Biochemist: Which surface of this four-helix bundle copper-binding protein from Streptomyces does the nanobody cover?

The target sequence is: MLQTRELFDSLASRADHLDNQILAATADALSQCEQAVTACATGMLAEKEADELRVAINRDLDCADVASATRRVLTRGTDADHRLLTTQLEACTLACERSHELCSQHARHHEHCRLCSQATERAITACHKVLQALRP

The starting nanobody is: EVQLVESGGGLVKPGGSLRLSCAASGFAVSRNGMFWFRQAPGKEREFVSAIYMGGATHYADSVKGRFTISRDNAKNSLYLQMNSLRAEDTAVYYCVTDRWLGDERISYWGQGTLVTVSS

Co-folded model of the target and the binder:
Amino acid sequence: MLQTRELFDSLASRADHLDNQILAATADALSQCEQAVTACATGMLAEKEADELRVAINRDLDCADVASATRRVLTRGTDADHRLLTTQLEACTLACERSHELCSQHARHHEHCRLCSQATERAITACHKVLQALRP
Amino acid sequence: EVQLVESGGGLVKPGGSLRLSCAASGFAVSRNGMFWFRQAPGKEREFVSAIYMGGATHYADSVKGRFTISRDNAKNSLYLQMNSLRAEDTAVYYCVTDRWLGDERISYWGQGTLVTVSS
């Protein structure tokens, strides 16, 4: 099984002091988040109250796109544009929070929303840790 | 010139509430991550709360549910609403922002406002 840590360990050292364990944990959290919000959007479309879930579905889809892009930017950080990375992580945090807010409201009645709520919460925490580590 | 000026600190009894303000000048609070940090006597500075450029908020576990960070873009100000205060919240509270100066990221700190929670 490929370990995300091994991918980061195989790359050139970063100038920004980010620990490969933090990077790997964040990449995993974002990958899991993308998968969970995509599945959650699909699950909500299948519910009888799907019209009432339209905003939550859109937030999940936005979160999937932003989380995927953020993971890629994070991985490419060997010649890091710290402004780009910082700004992208902030956008990712916002997208995950907006998805989390609505998915958590529906978690008691829909398993896909419960899982989405957990995955977005983990992604928010991971992004915050990287943002704090990037602070001067 | 970047300036951050905190106000609203004071003495309050446990269980009480206090609202801190931070007036910013020289930059727009709406275009920067803004933070509250605190330093208790004899301890290292610790993270309290953040509000990021897009409006996302974060809190240290020790204050989550009790403190609320917010900003007013029209007044170019940052706030920390502190409820259910405890003795361990006693500290000097700092308003902080990070800005890019060329390719360097520079932290700007206010002078702090003292919050004392005591019977």
């Amino acid at each position: 099984m490929l370990q995300t840590r091994e991918l980061f360990d195989s790359l050139a050292s970063r100038a920004d002091h980010l620990d490969n364990q933090i990077l790997a944990a964040t990449a995993d959290a974002l990958s899991q988040c993308e998968q969970a919000v995509t599945a959650c959007a699909t699950g909500m479309l299948a519910e009888k109250e799907a019209d009432e879930l339209r905003v939550a579905i859109n937030r999940d889809l936005d979160c999937a796109d932003v989380a995927s892009a953020t993971r890629r930017v994070l991985t490419r950080g060997t010649d890091a544009d710290h402004r780009l990375l910082t700004t992208q992580l902030e956008a990712c945090t916002l997208a995950c929070e907006r998805s989390h807010e609505l998915c958590s409201q529906h978690a008691r009645h829909h398993e896909h929303c419960r899982l989405c709520s957990q995955a977005t919460e983990r992604a928010i925490t991971a992004c915050h840790k990287v943002l704090q580590a990037l602070r001067p | 010139e970047v300036q951050l000026v905190e106000s609203g600190g004071g003495l309050v009894k446990p269980g009480g509430s206090l609202r801190l303000s931070c007036a910013a000048s020289g930059f727009a609070v709406s275009r920067n991550g803004m933070f509250w940090f605190r330093q208790a006597p004899g301890k290292e500075r610790e993270f309290v709360s953040a509000i990021y450029m897009g409006g996302a908020t974060h809190y240290a576990d020790s204050v989550k549910g009790r403190f609320t960070i917010s900003r007013d873009n029209a007044k170019n100000s940052l706030y920390l609403q502190m409820n259910s205060l405890r003795a361990e919240d006693t500290a000097v509270y700092y308003c902080v922002t990070d800005r890019w100066l060329g390719d360097e990221r520079i932290s700007y700190w206010g002078q702090g406002t003292l919050v004392t929670v005591s019977s």

Structural biologist: It covers two neighboring helices, around target Glu90 and His128, along with the tail ending in Arg135 and Pro136. The binder's CDR2 lies across the helices, while its Phe35, Phe37 and CDR3 meet the tail. Every structure and binding outcome here comes from computation, with nothing measured. Numbering is sequential along each chain, without an antibody scheme.

Biochemist: Call the best design so far the template, and make each candidate from it. What does Y52L do in CDR2?

Structural biologist: Tyr52 rests against target Glu90 and Leu131 and hydrogen-bonds to His128. With leucine, predicted affinity is about level, so the template stays. Leu52 only grazes the target, but the backbone of binder Gly55 and Ala56 gains hydrogen bonds to target Glu97, which may compensate.

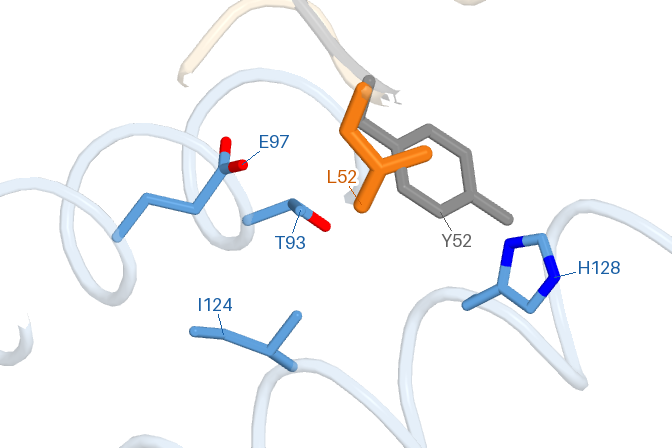
Y52L is shown with the old side chain gray, the new one orange, and target Thr93, Glu97, Ile124 and His128 blue. These views use one predicted model apiece and draw its polar contacts as dashes; the text goes by what most predictions agree on, which may be fewer bonds.

Biochemist: And H58N, in the same loop?

Structural biologist: His58 packs against target Thr93, Ile124 and His128. The candidate ranks worse. Asparagine keeps only the His128 contact, suggesting that it covers this patch less well than the ring.

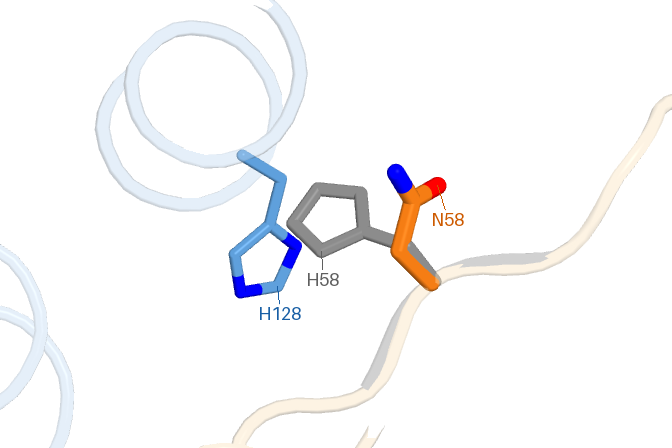
H58N is shown beside target His128.

Biochemist: What about R105L in CDR3?

Structural biologist: Arg105 leans on the target's last residue, Pro136. This mutation brings a large predicted loss. No reliable bound arrangement emerges, so the contacts cannot say why.

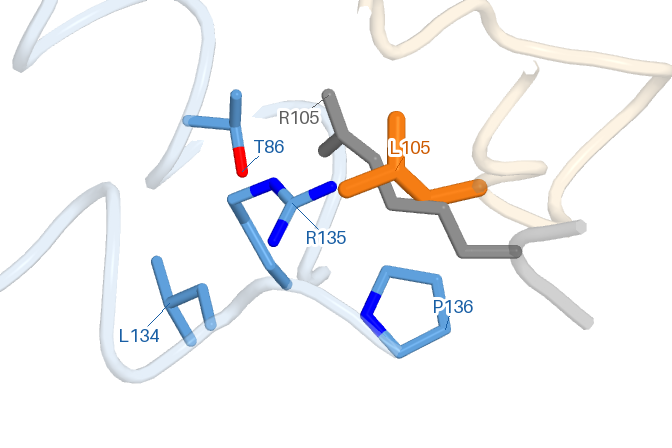
R105L appears with target Thr86, Leu134, Arg135 and Pro136.

Biochemist: How does an aromatic ring fare there, with R105F?

Structural biologist: It replaces the same arginine against target Pro136, and ranks far worse, again with an uncertain placement. Perhaps a positive, flexible side chain suits the end of the target chain better than a purely hydrophobic one.

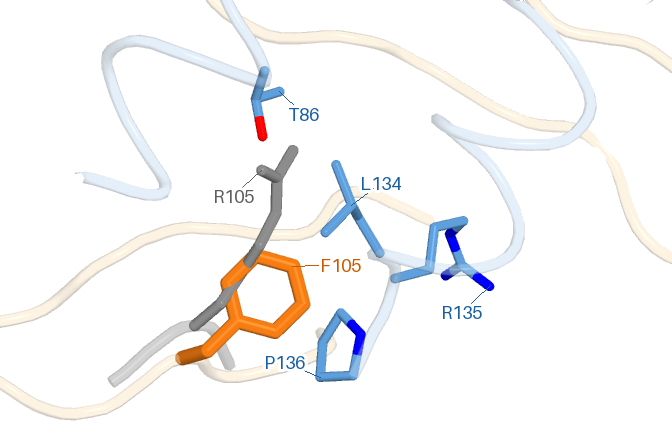
R105F appears with target Thr86, Leu134, Arg135 and Pro136.

Biochemist: What happens with S107D, also in CDR3?

Structural biologist: Ser107 just brushes target Arg135 and Pro136. Predicted affinity falls sharply, and the complex has no dependable model. Binder Asp98 already forms a salt bridge with that arginine, so another acid nearby may be repelled.

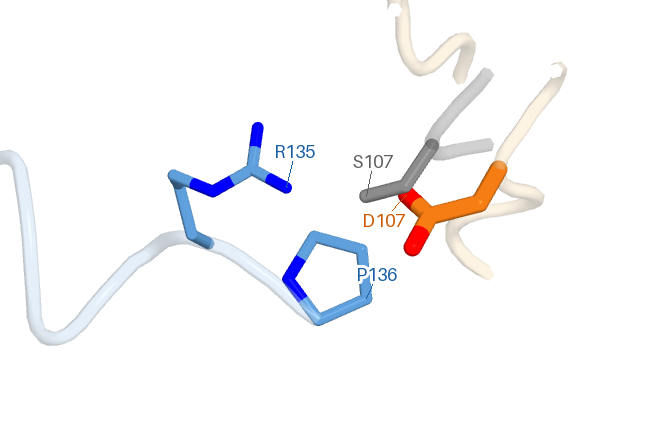
S107D is drawn with target Arg135 and Pro136.

Biochemist: Back in CDR2, what about Y52W?

Structural biologist: The tyrosine sits against target Glu90 and Leu131, bonded to His128. Tryptophan is expected to hurt. Its placement is unclear, but since leucine is tolerated, excess bulk is a plausible cause.

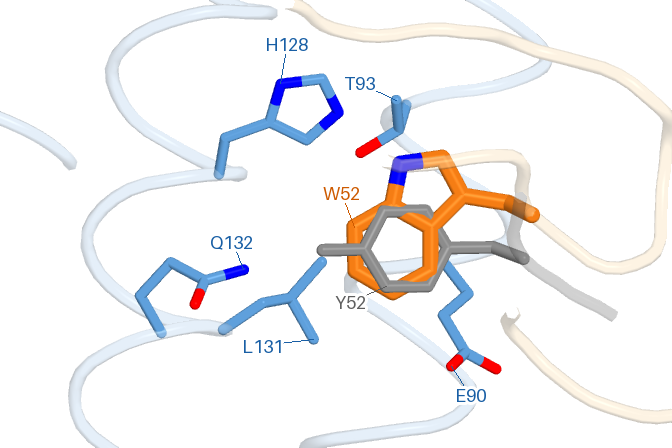
Y52W is shown among target Glu90, Thr93, His128, Leu131 and Gln132.

Biochemist: And H58D?

Structural biologist: This removes the ring lying on target Thr93, Ile124 and His128. The candidate is predicted to bind much more weakly, with no trustworthy geometry. Aspartate fares worse than the similarly sized asparagine, so its charge may add a penalty, possibly from target Glu97.

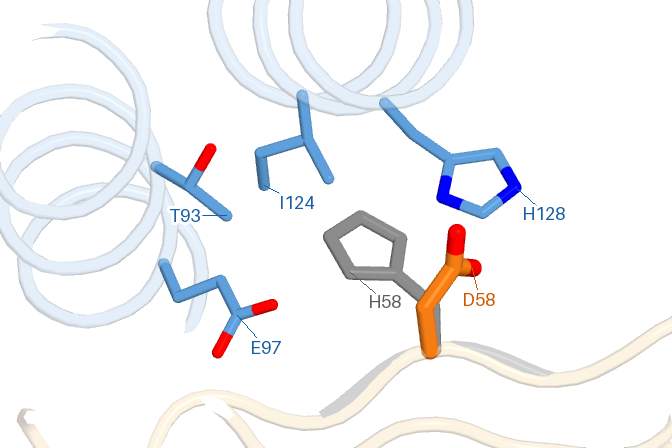
H58D is shown with target Thr93, Glu97, Ile124 and His128.

Biochemist: What does the combination M53R/A56H/W100S do?

Structural biologist: In CDR2, Met53 skims target Glu90 and Ala56 rests on target Thr93. In CDR3, Trp100 covers target His82 and Arg83. Together the mutations rank far worse and leave the binding mode unresolved. Crowding at position 56 or loss of the tryptophan's broad face could be responsible, but this candidate cannot separate the three changes.

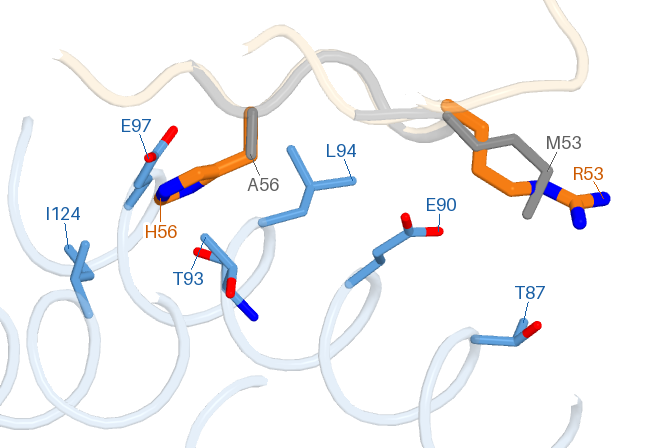
A56H and M53R appear with target Thr87, Glu90, Thr93, Leu94, Glu97 and Ile124.

Biochemist: And M53R alone?

Structural biologist: Starting from methionine's light touch on target Glu90, it gives a predicted gain and becomes the template. Arg53 also makes only glancing contact there, and binder His58 loses its packing on target Ile124, so the contacts explain little. Attraction between opposite charges is a reasonable guess. The preceding loss probably involves A56H, W100S or both.

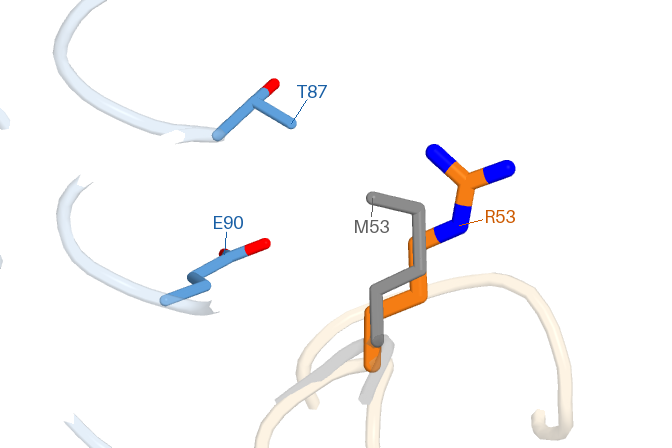
M53R is drawn beside target Thr87 and Glu90.

Biochemist: With Arg53 in place, what about G33S/A56T/D103Q?

Structural biologist: Gly33 in CDR1 and Asp103 in CDR3 have no lasting target contact, while Ala56 meets target Thr93. The candidate ranks better, and all three mutations carry forward. Ser33 hydrogen-bonds to target Glu90, Thr56 keeps the alanine's contact, and Gln103 finds no steady partner. The new bond may contribute, though no mutation is isolated.

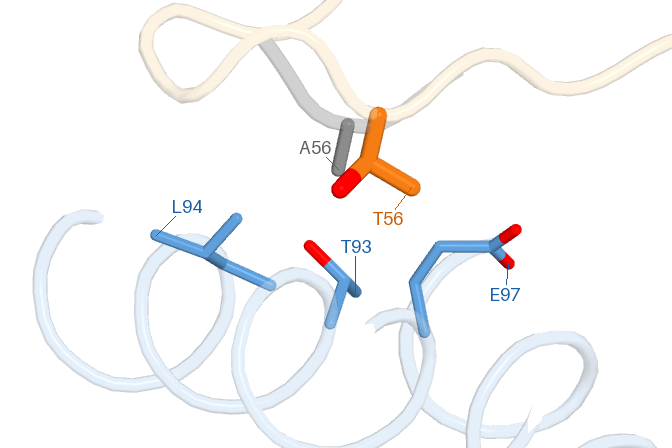
A56T is shown with target Thr93, Leu94 and Glu97.

Biochemist: What does G54F do in CDR2?

Structural biologist: Gly54 scarcely reaches target Leu94. Predicted affinity rises, making this the template. The phenyl ring spreads over target Thr87, Glu90, Ala91 and Leu94. Binder Arg53 now packs against target Glu90, and binder Thr56 hydrogen-bonds to target Thr93 and contacts Leu94. The ring probably buries exposed helix surface and settles the surrounding loop.

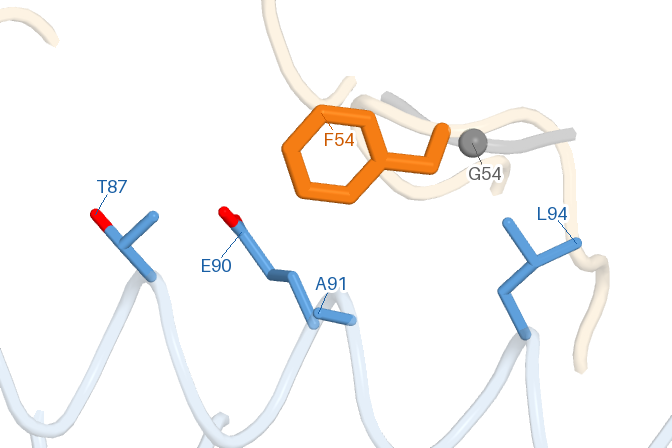
G54F appears with target Thr87, Glu90, Ala91 and Leu94.

Biochemist: How does H58S compare with that template?

Structural biologist: Here His58 packs only against target His128. Serine gives a predicted loss. It keeps that contact, but binder Tyr52 trades its hydrogen bond to His128 for packing. Binder Phe47 and Phe54 also lose their contacts with target His128 and Thr87, respectively. The histidine may help position its neighbors.

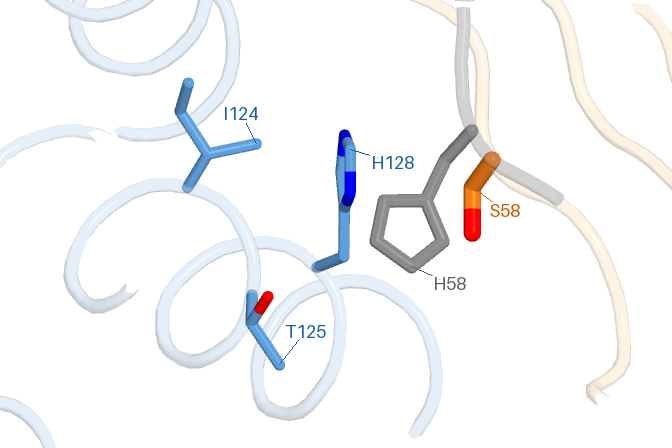
H58S is drawn with target Ile124, Thr125 and His128.

Biochemist: And Y52H/V96G/R105L?

Structural biologist: Tyr52 now hydrogen-bonds to target His128 and Gln132, besides touching Glu90 and Leu131. In CDR3, Val96 grazes target Arg135, and Arg105 meets target Pro136. The combination is expected to hurt badly, and yields no convincing complex. R105L is costly alone in an earlier template, but its share here is unknown.

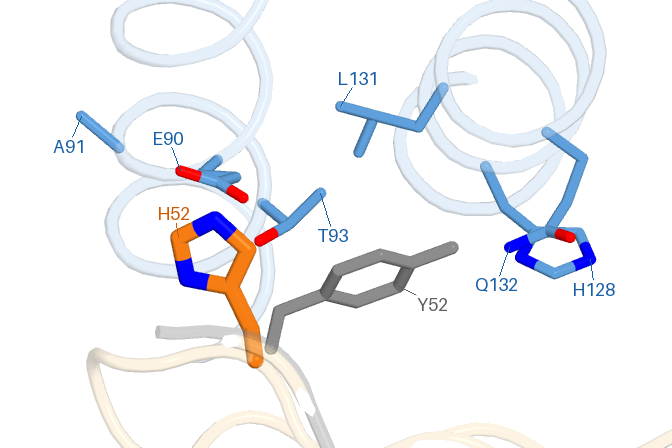
Y52H is shown among target Glu90, Ala91, Thr93, His128, Leu131 and Gln132.

Biochemist: What about F35Q/V96Q/Q103Y?

Structural biologist: Phe35 in CDR1 lies against target Arg135, which binder Val96 brushes, and Gln103 lightly touches target Asp81. Predicted affinity falls steeply. Gln35 hydrogen-bonds to target Gln132, while binder Tyr52 loses its own bond there. Gln96 and Tyr103 remain marginal, and binder Arg105 gains packing on target Arg135. Losing the aromatic face beside that target arginine may matter, although the mutations are not separated.

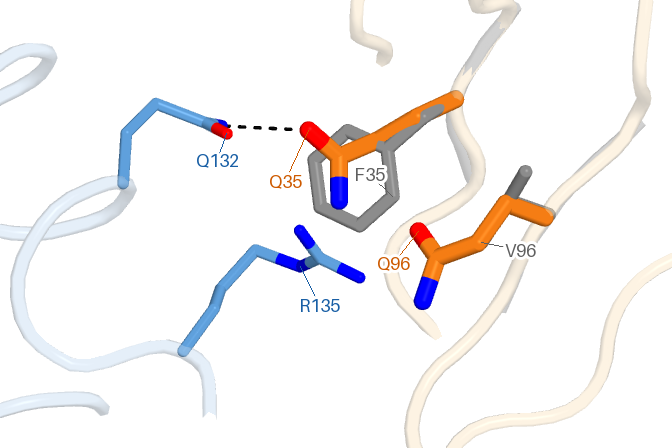
F35Q and V96Q appear with target Gln132 and Arg135.

Biochemist: And R53L/H58F/R105L?

Structural biologist: In this template Arg53 packs and forms a salt bridge with target Glu90, and hydrogen-bonds to Thr87. Binder His58 and Arg105 touch target His128 and Pro136, respectively. The candidate ranks worse. Leu53 offers only a backbone hydrogen bond to Glu90, while Phe58 covers target Ile124, Thr125 and His128. Leu105 still reaches Pro136, but binder Asp98 no longer packs there. The extra ring contacts may fail to repay the lost polar ones.

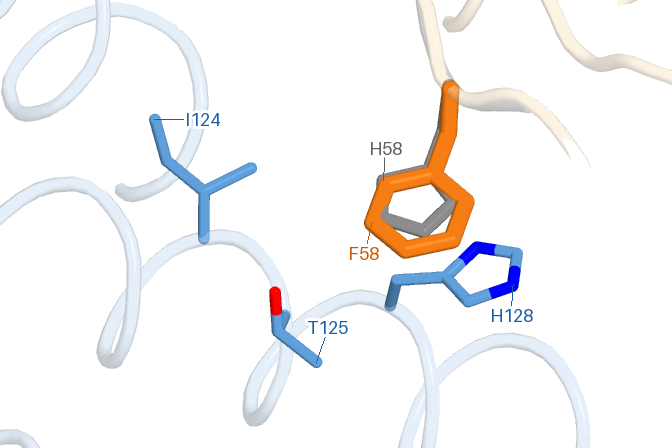
H58F is shown with target Ile124, Thr125 and His128.

Biochemist: Which design ranks best overall?

Structural biologist: The template carrying G33S/M53R/G54F/A56T/D103Q is predicted to bind far more tightly than the start, with a confidently modelled interface.

Its sequence is: EVQLVESGGGLVKPGGSLRLSCAASGFAVSRNSMFWFRQAPGKEREFVSAIYRFGTTHYADSVKGRFTISRDNAKNSLYLQMNSLRAEDTAVYYCVTDRWLGQERISYWGQGTLVTVSS

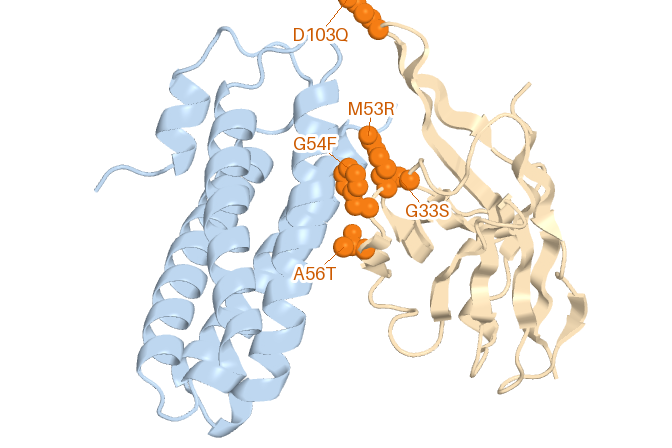
The final complex shows the target in pale blue and the binder in pale orange, with side chains that differ from the start as orange spheres.

Biochemist: So what does this target want from a binder?

Structural biologist: On the helices, the predictions favor polar partners for target Glu90, supplied by binder Ser33 and positively charged Arg53. Beside them they favor an aromatic ring at binder position 54 and a compact residue such as threonine at 56. Binder Phe47, Tyr52 and His58 surround target His128, and binder Trp100 covers target Asp81 through Arg83.

At the tail, they favor enclosing target Arg135 with the binder's aromatic Phe35 and Phe37, acidic Asp98 and hydrogen-bonding Ser107, while binder Arg105 meets target Pro136. In the binder, they disfavor aspartate at 58 or 107, small polar replacements for His58, tryptophan at 52, and hydrophobic replacements for Arg105.